Substitutions in a minibinder directed at a DUF3168 domain-containing protein

The target is a DUF3168 domain-containing protein from Hyphomicrobiales.

Target sequence: MADPSLALQGVIYNRLKADCPSVAGRVYDRPPQAVAFPYIGLGESQTVDDSADCIDGVEIFLTLHAWSRVGGQVEVKTVASEIRSSLHEAELDLGPAWHFHLIEHRSTNVMNDPDGVTAHAVVTLRALIDAR

Starting minibinder: RRIRVDMPRGIREVRLKSEYEDKKGNTIYDLNVYTEDGDRIRLIVGQRPSGEQSVKVYDPKDRVSAENVRVTID

All structures and binding outcomes described here are computed predictions, and none has been measured.

The first variant, N26F+K56M, underperforms the starting design in silico. Binder N26 only grazes target C54, but binder K56 forms salt bridges with target D50 and D130, hydrogen-bonds to the D50 backbone and lies against A52 and I55. Methionine cannot supply those polar contacts, which may explain the loss, although the variant has no reliable modelled pose and the substitutions cannot be judged separately.

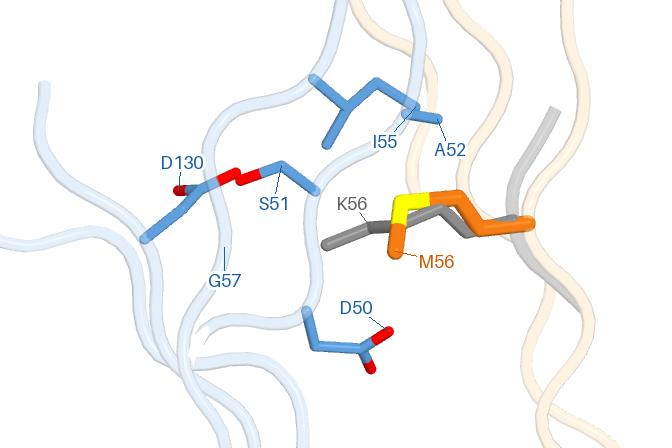
K56M near target D50, A52, I55 and D130, with the old side chain gray, the new one orange and target residues blue. Dashes in these pictures mark polar contacts in a single prediction; the text follows the consensus of the predictions, so the two can differ.

R40K leaves computed binding about level. The arginine only brushes target E89 and the lysine finds no lasting partner, so little seems to be at stake in the exchange. The starting design remains the current lead.

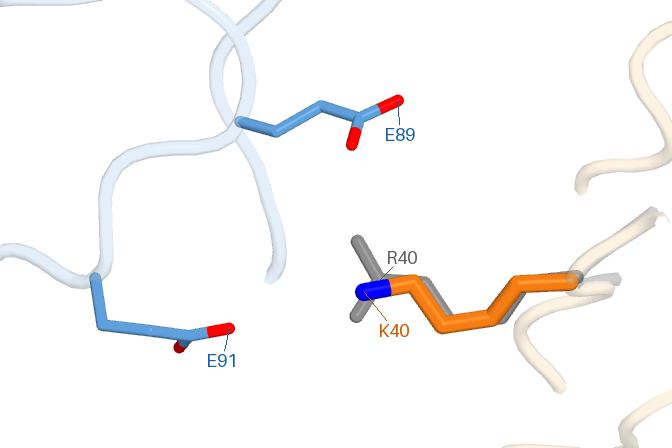
R40K with target E89 and E91.

With D22Q+I28L, computed binding goes up. Both original residues make only marginal contact around target C54. Binder Q22 now rests against target I55, D56 and A131 and hydrogen-bonds to the backbones of D56 and A131, while binder L28 meets target D130. Binder Y20 also gains a hydrogen bond to D130. A longer, neutral amide plausibly suits this acidic patch better than aspartate, but the gain belongs to the pair, and both are carried forward.

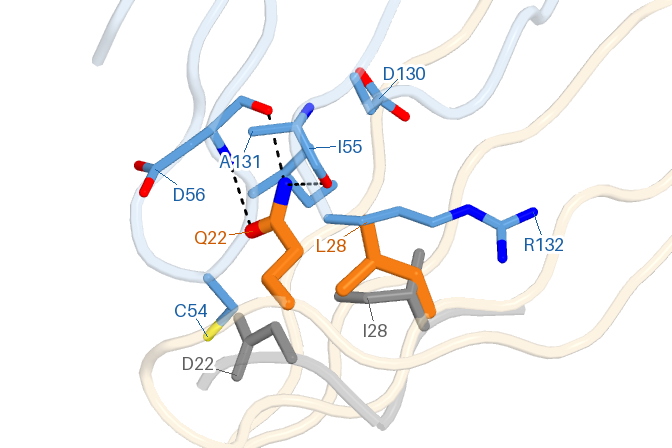
D22Q+I28L among target I55, D56, D130 and A131.

K56E underperforms the current lead in silico. The glutamate still lies against target A52 and I55, but it gives up the salt bridges to D50 and D130 and brings a negative charge close to D50. Hydrogen bonds shift elsewhere too, though the charge reversal is the likeliest cause.

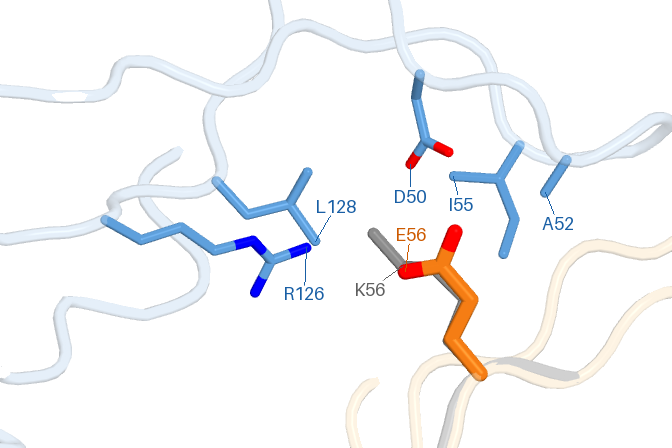
K56E near target D50, A52 and I55, with the old binder superimposed on the new pose.

Computed binding goes down sharply with V45R. The valine, in the binder's fourth strand, has only glancing contact with target I55, and the variant cannot be placed on the target with confidence. The contacts do not explain so large a loss; a long, charged side chain might disturb the binder's own packing.

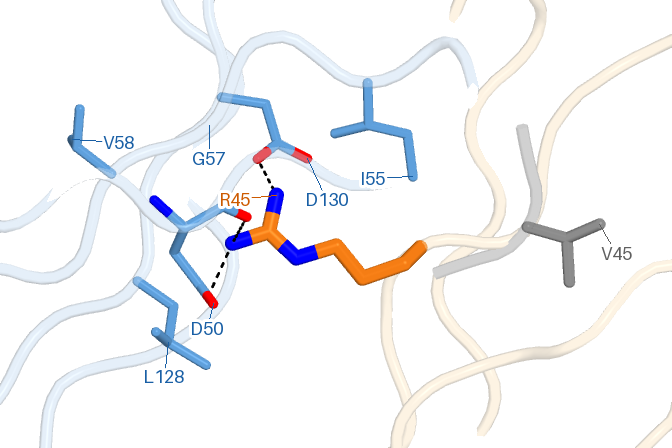
V45R with target D50, I55, L128 and D130.

E21S+D30W also underperforms in silico. Binder position 21 has little contact with the target in either form. Binder D30, however, hydrogen-bonds to target H99 and H101, whereas tryptophan merely leans on H99. New salt bridges form elsewhere, but binder S18 and Y20 lose contacts with H99, and binder K17 loses its bridge to target E91. Disruption around the histidines is a reasonable explanation, though D30W is not tested alone.

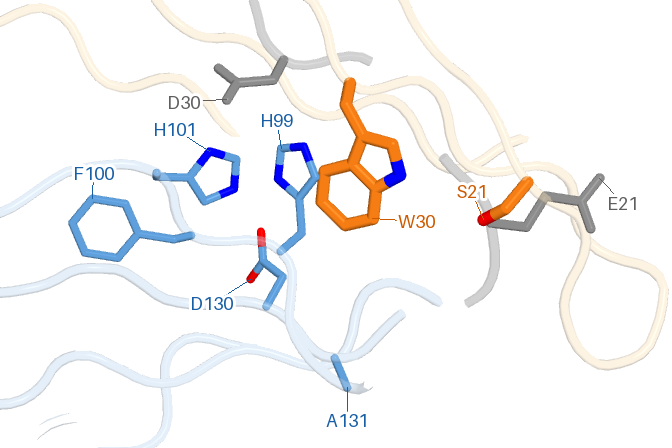
E21S+D30W near target H99, F100 and H101.

Y58R outperforms the current lead in silico. The tyrosine, in the binder's fifth strand, hydrogen-bonds to target D50 and touches L128. Arginine instead lies along target L102 and forms a salt bridge with E104, which apparently outweighs its proximity to the positive target residues R106 and R126. The substitution is kept.

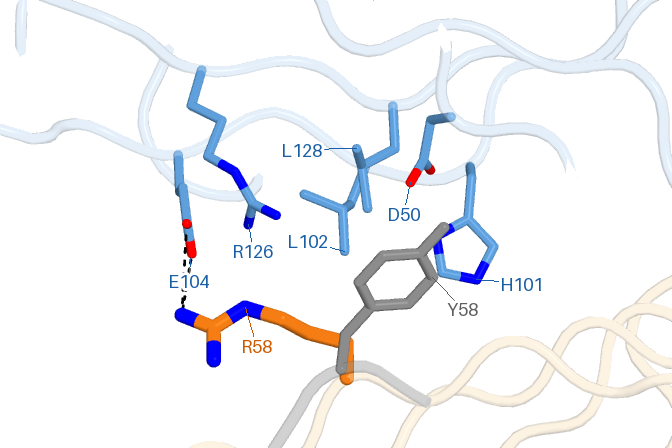
Y58R among target D50, L102, E104 and R126.

L28Y sends computed binding down steeply. In the current lead, the leucine sits against target I55. Tyrosine trades this for packing and hydrogen bonds with target H99 and D130, while binder Y20 loses its bond to D130 and binder Q22 loses its hold on target D56. The larger ring seems to gain its contacts at its neighbours' expense.

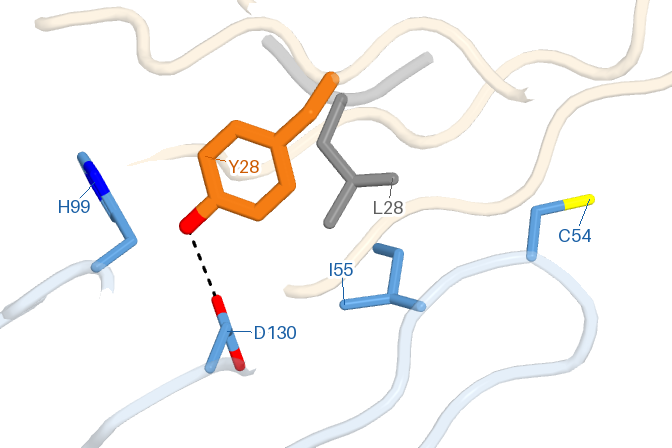
L28Y with target I55, H99 and D130.

N26Q+K56R underperforms by a wide margin in silico. Binder Q26 retains the hydrogen bond that N26 now makes to the target C54 backbone, and binder R56 retains the salt bridges to target D50 and D130. The contacts therefore do not account for the loss. Both side chains are longer and may fit less well, but neither can be singled out.

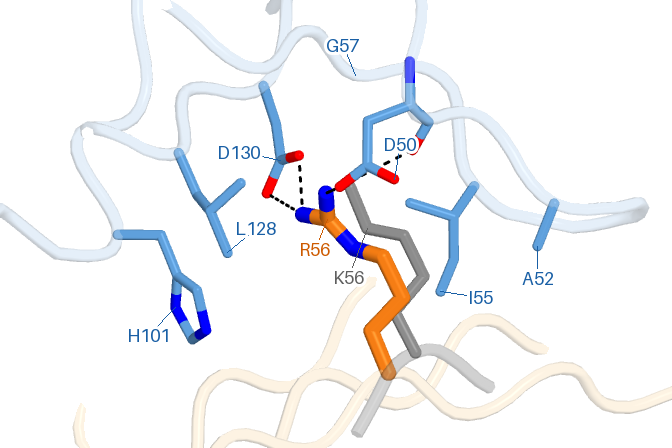
K56R near target D50, I55 and D130.

With N26L alone, computed binding again goes far down. Leucine still touches target C54, but its side chain cannot hydrogen-bond to the backbone there. Binder I44 also loses contact with target I55, and binder R48 with target D53 and C54. New salt bridges elsewhere do not compensate, suggesting that the short amide of asparagine helps seat this target loop.

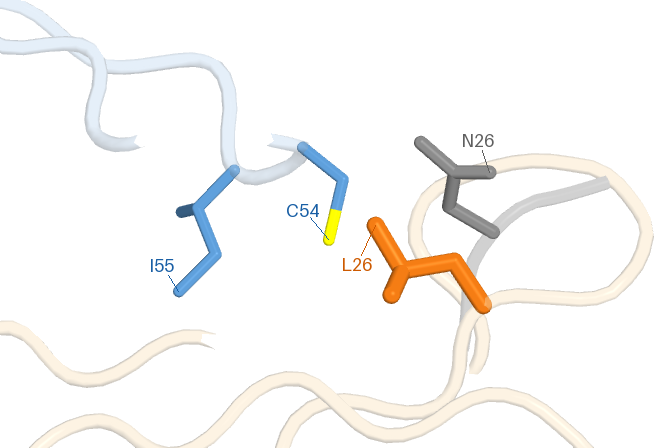
N26L beside target C54 and I55.

S18L heavily underperforms the current lead in silico. The serine, in the binder's second strand, only skims target H99, and no dependable pose emerges for the variant. There may be too little room for leucine, but the contacts leave the cause open.

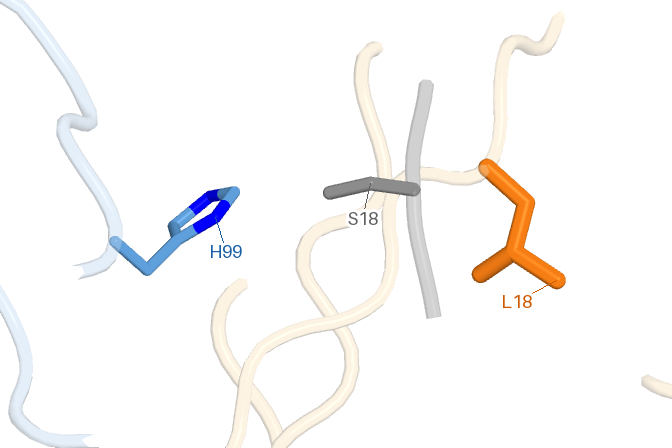
S18L near target H99, with the variant superimposed on the earlier design's pose.

Computed binding is essentially unchanged by L43V. Leucine scarcely reaches target H101 and valine makes no persistent contact, consistent with a position that contributes little to the interface. The current lead keeps L43.

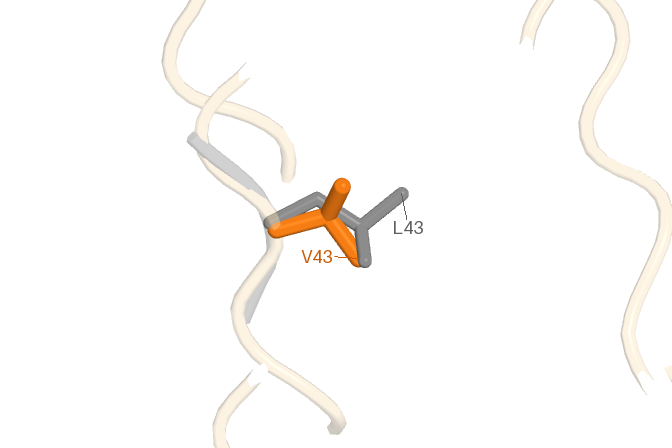
L43V, with no target residue near enough to be drawn.

E21L+L28V brings computed binding down a long way. Binder position 21 stays at the fringe of target R132. At binder position 28, valine loses leucine's packing against target I55, and binder Q22 no longer rests on target D56. Valine may be too short to fill the space, although a contribution from E21L cannot be excluded.

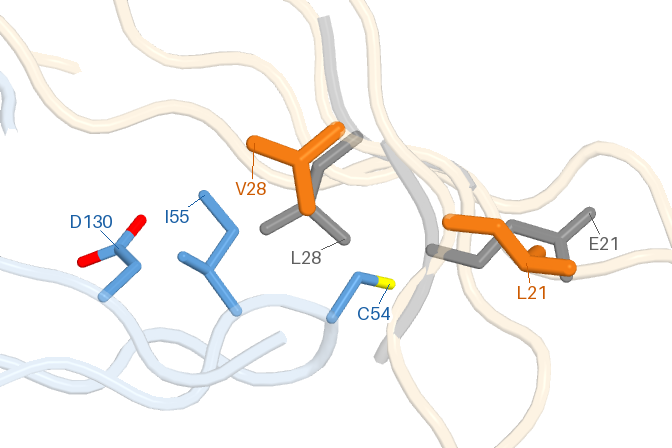
E21L+L28V with target C54, I55 and D130.

R48K performs on a par with the current lead in silico and is not retained. Lysine preserves the contact with target C54 but drops the hydrogen bond to the D53 backbone, while binder K24 gains packing against target D56. That hydrogen bond appears dispensable.

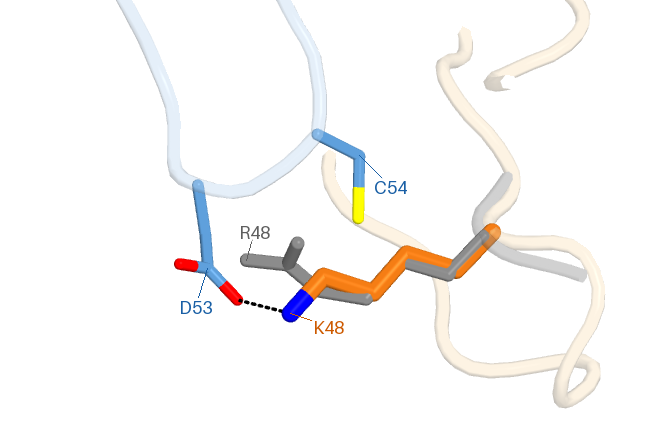
R48K beside target D53 and C54.

Under S54T, computed binding goes down. The binder's serine hydrogen-bonds to the backbone of target C54, whereas threonine only presses against target A52 and C54. The added methyl group probably keeps the hydroxyl from adopting the required orientation.

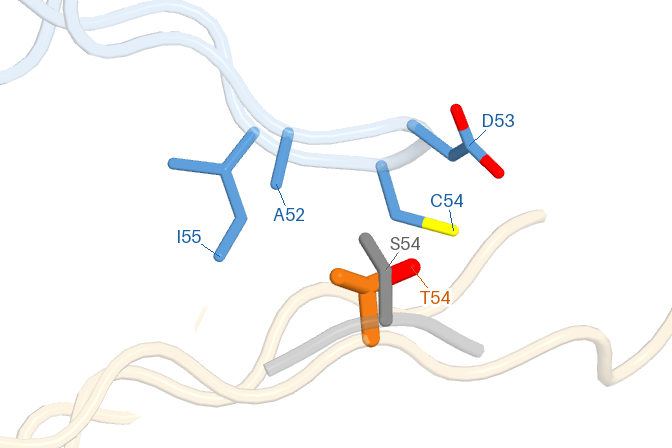
S54T near target A52, D53, C54 and I55.

R48G outperforms the current lead in silico and is carried forward. Glycine gives up the hydrogen bond to the target D53 backbone and most of the contact with C54. Meanwhile, binder E52 is no longer close to the like charge of target D53, and binder K24 settles against target D56. Since the K24 contact also appears with R48K, which brings no gain, relief of repulsion or greater backbone freedom is the more plausible explanation.

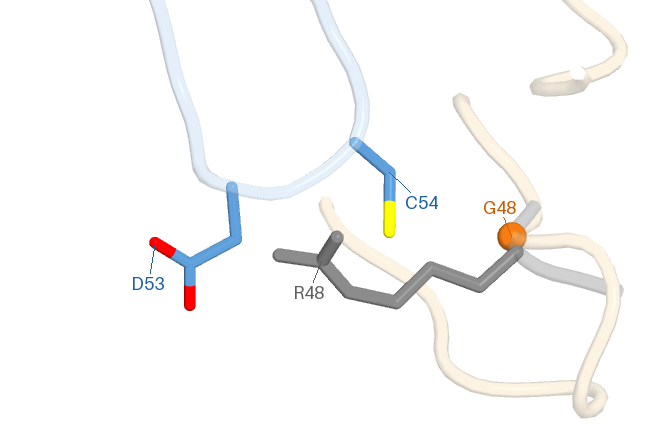
R48G beside target D53 and C54.

Computed binding goes down markedly with Q22E. The glutamine hydrogen-bonds to the backbones of target D56 and A131, while glutamate loses these bonds and touches R132 instead. Binder Y20 also parts from target D130, and binder K24 stops packing against target D56. Glutamate lacks the amide's hydrogen-bond donor and is probably repelled by these acidic residues.

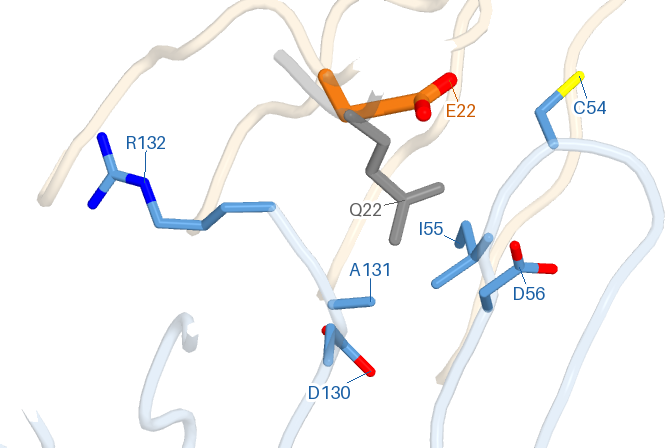
Q22E among target D56, D130, A131 and R132.

I44V+Q53R underperforms in silico. Valine touches target I55 and H101 as isoleucine does, and binder position 53 remains peripheral. The differences lie elsewhere: despite some new contacts, binder D30 loses its hydrogen bond to target H101, binder K56 its bridge to target D130, and binder R58 its packing against target L102. This suggests a shift in seating, which either substitution could cause.

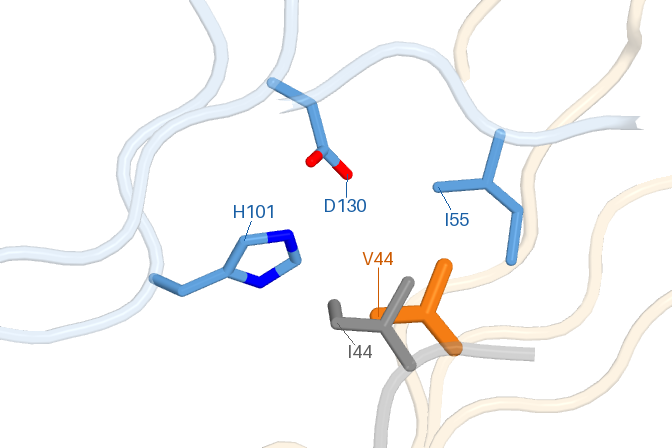
I44V with target I55, H101 and D130.

The reversion R58Y takes computed binding down. Tyrosine forfeits the salt bridge to target E104 and the contact with L102, and hardly reaches R126. This supports the inference that arginine earns its place by combining reach with a complementary charge.

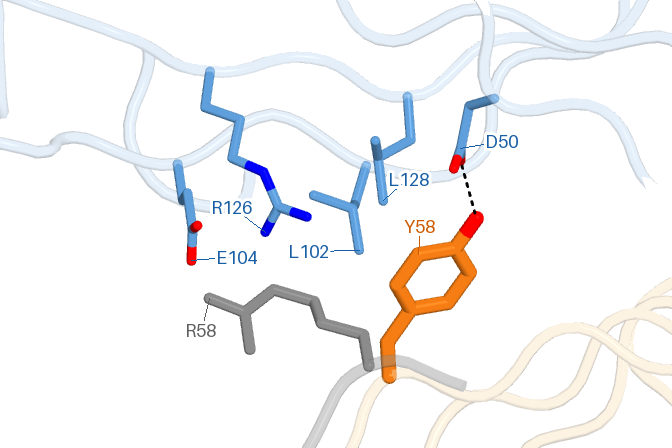
R58Y near target L102, E104 and R126.

The best design overall carries D22Q+I28L+R48G+Y58R. It far outperforms the starting design in silico, and its interface is predicted with confidence.

Final sequence: RRIRVDMPRGIREVRLKSEYEQKKGNTLYDLNVYTEDGDRIRLIVGQGPSGEQSVKVRDPKDRVSAENVRVTID

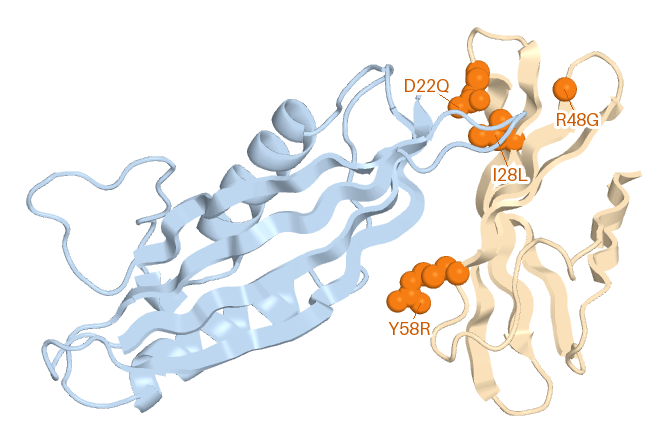
The final complex, with the target pale blue, the binder pale orange and the side chains that differ from the start as orange spheres.

Taken together, the predictions favor a binder whose strands offer well-placed hydrogen bonds to the target backbone and positive charges to its acidic side chains. Binder Q22 bonds to the backbone at target D56 and A131, and binder N26 and S54 do so at target C54. Binder K56 pairs with target D50 and D130, and binder R58 with target E104. Further salt bridges join binder K17, K24 and R40 to target E91, D56 and E89, respectively. Around target I55, the preferred design has the medium-sized aliphatic side chains L28 and I44. Binder D30 engages target H99 and H101, binder Y20 lies across target H99, D130 and R132, and binder position 48 does best as glycine among the residues tried.

The predictions disfavor acidic residues at binder positions 22 and 56, tyrosine at 28, leucine at 18 or 26, arginine at 45 and threonine at 54. Evidence from paired substitutions also counts, less directly, against valine at 28 or 44, tryptophan at 30 and longer side chains at 26 and 56. Conservative exchanges are tolerated at positions 40, 43 and 48, but near the center of the interface, predicted binding appears to depend on the size and reach of a side chain as well as its chemical class.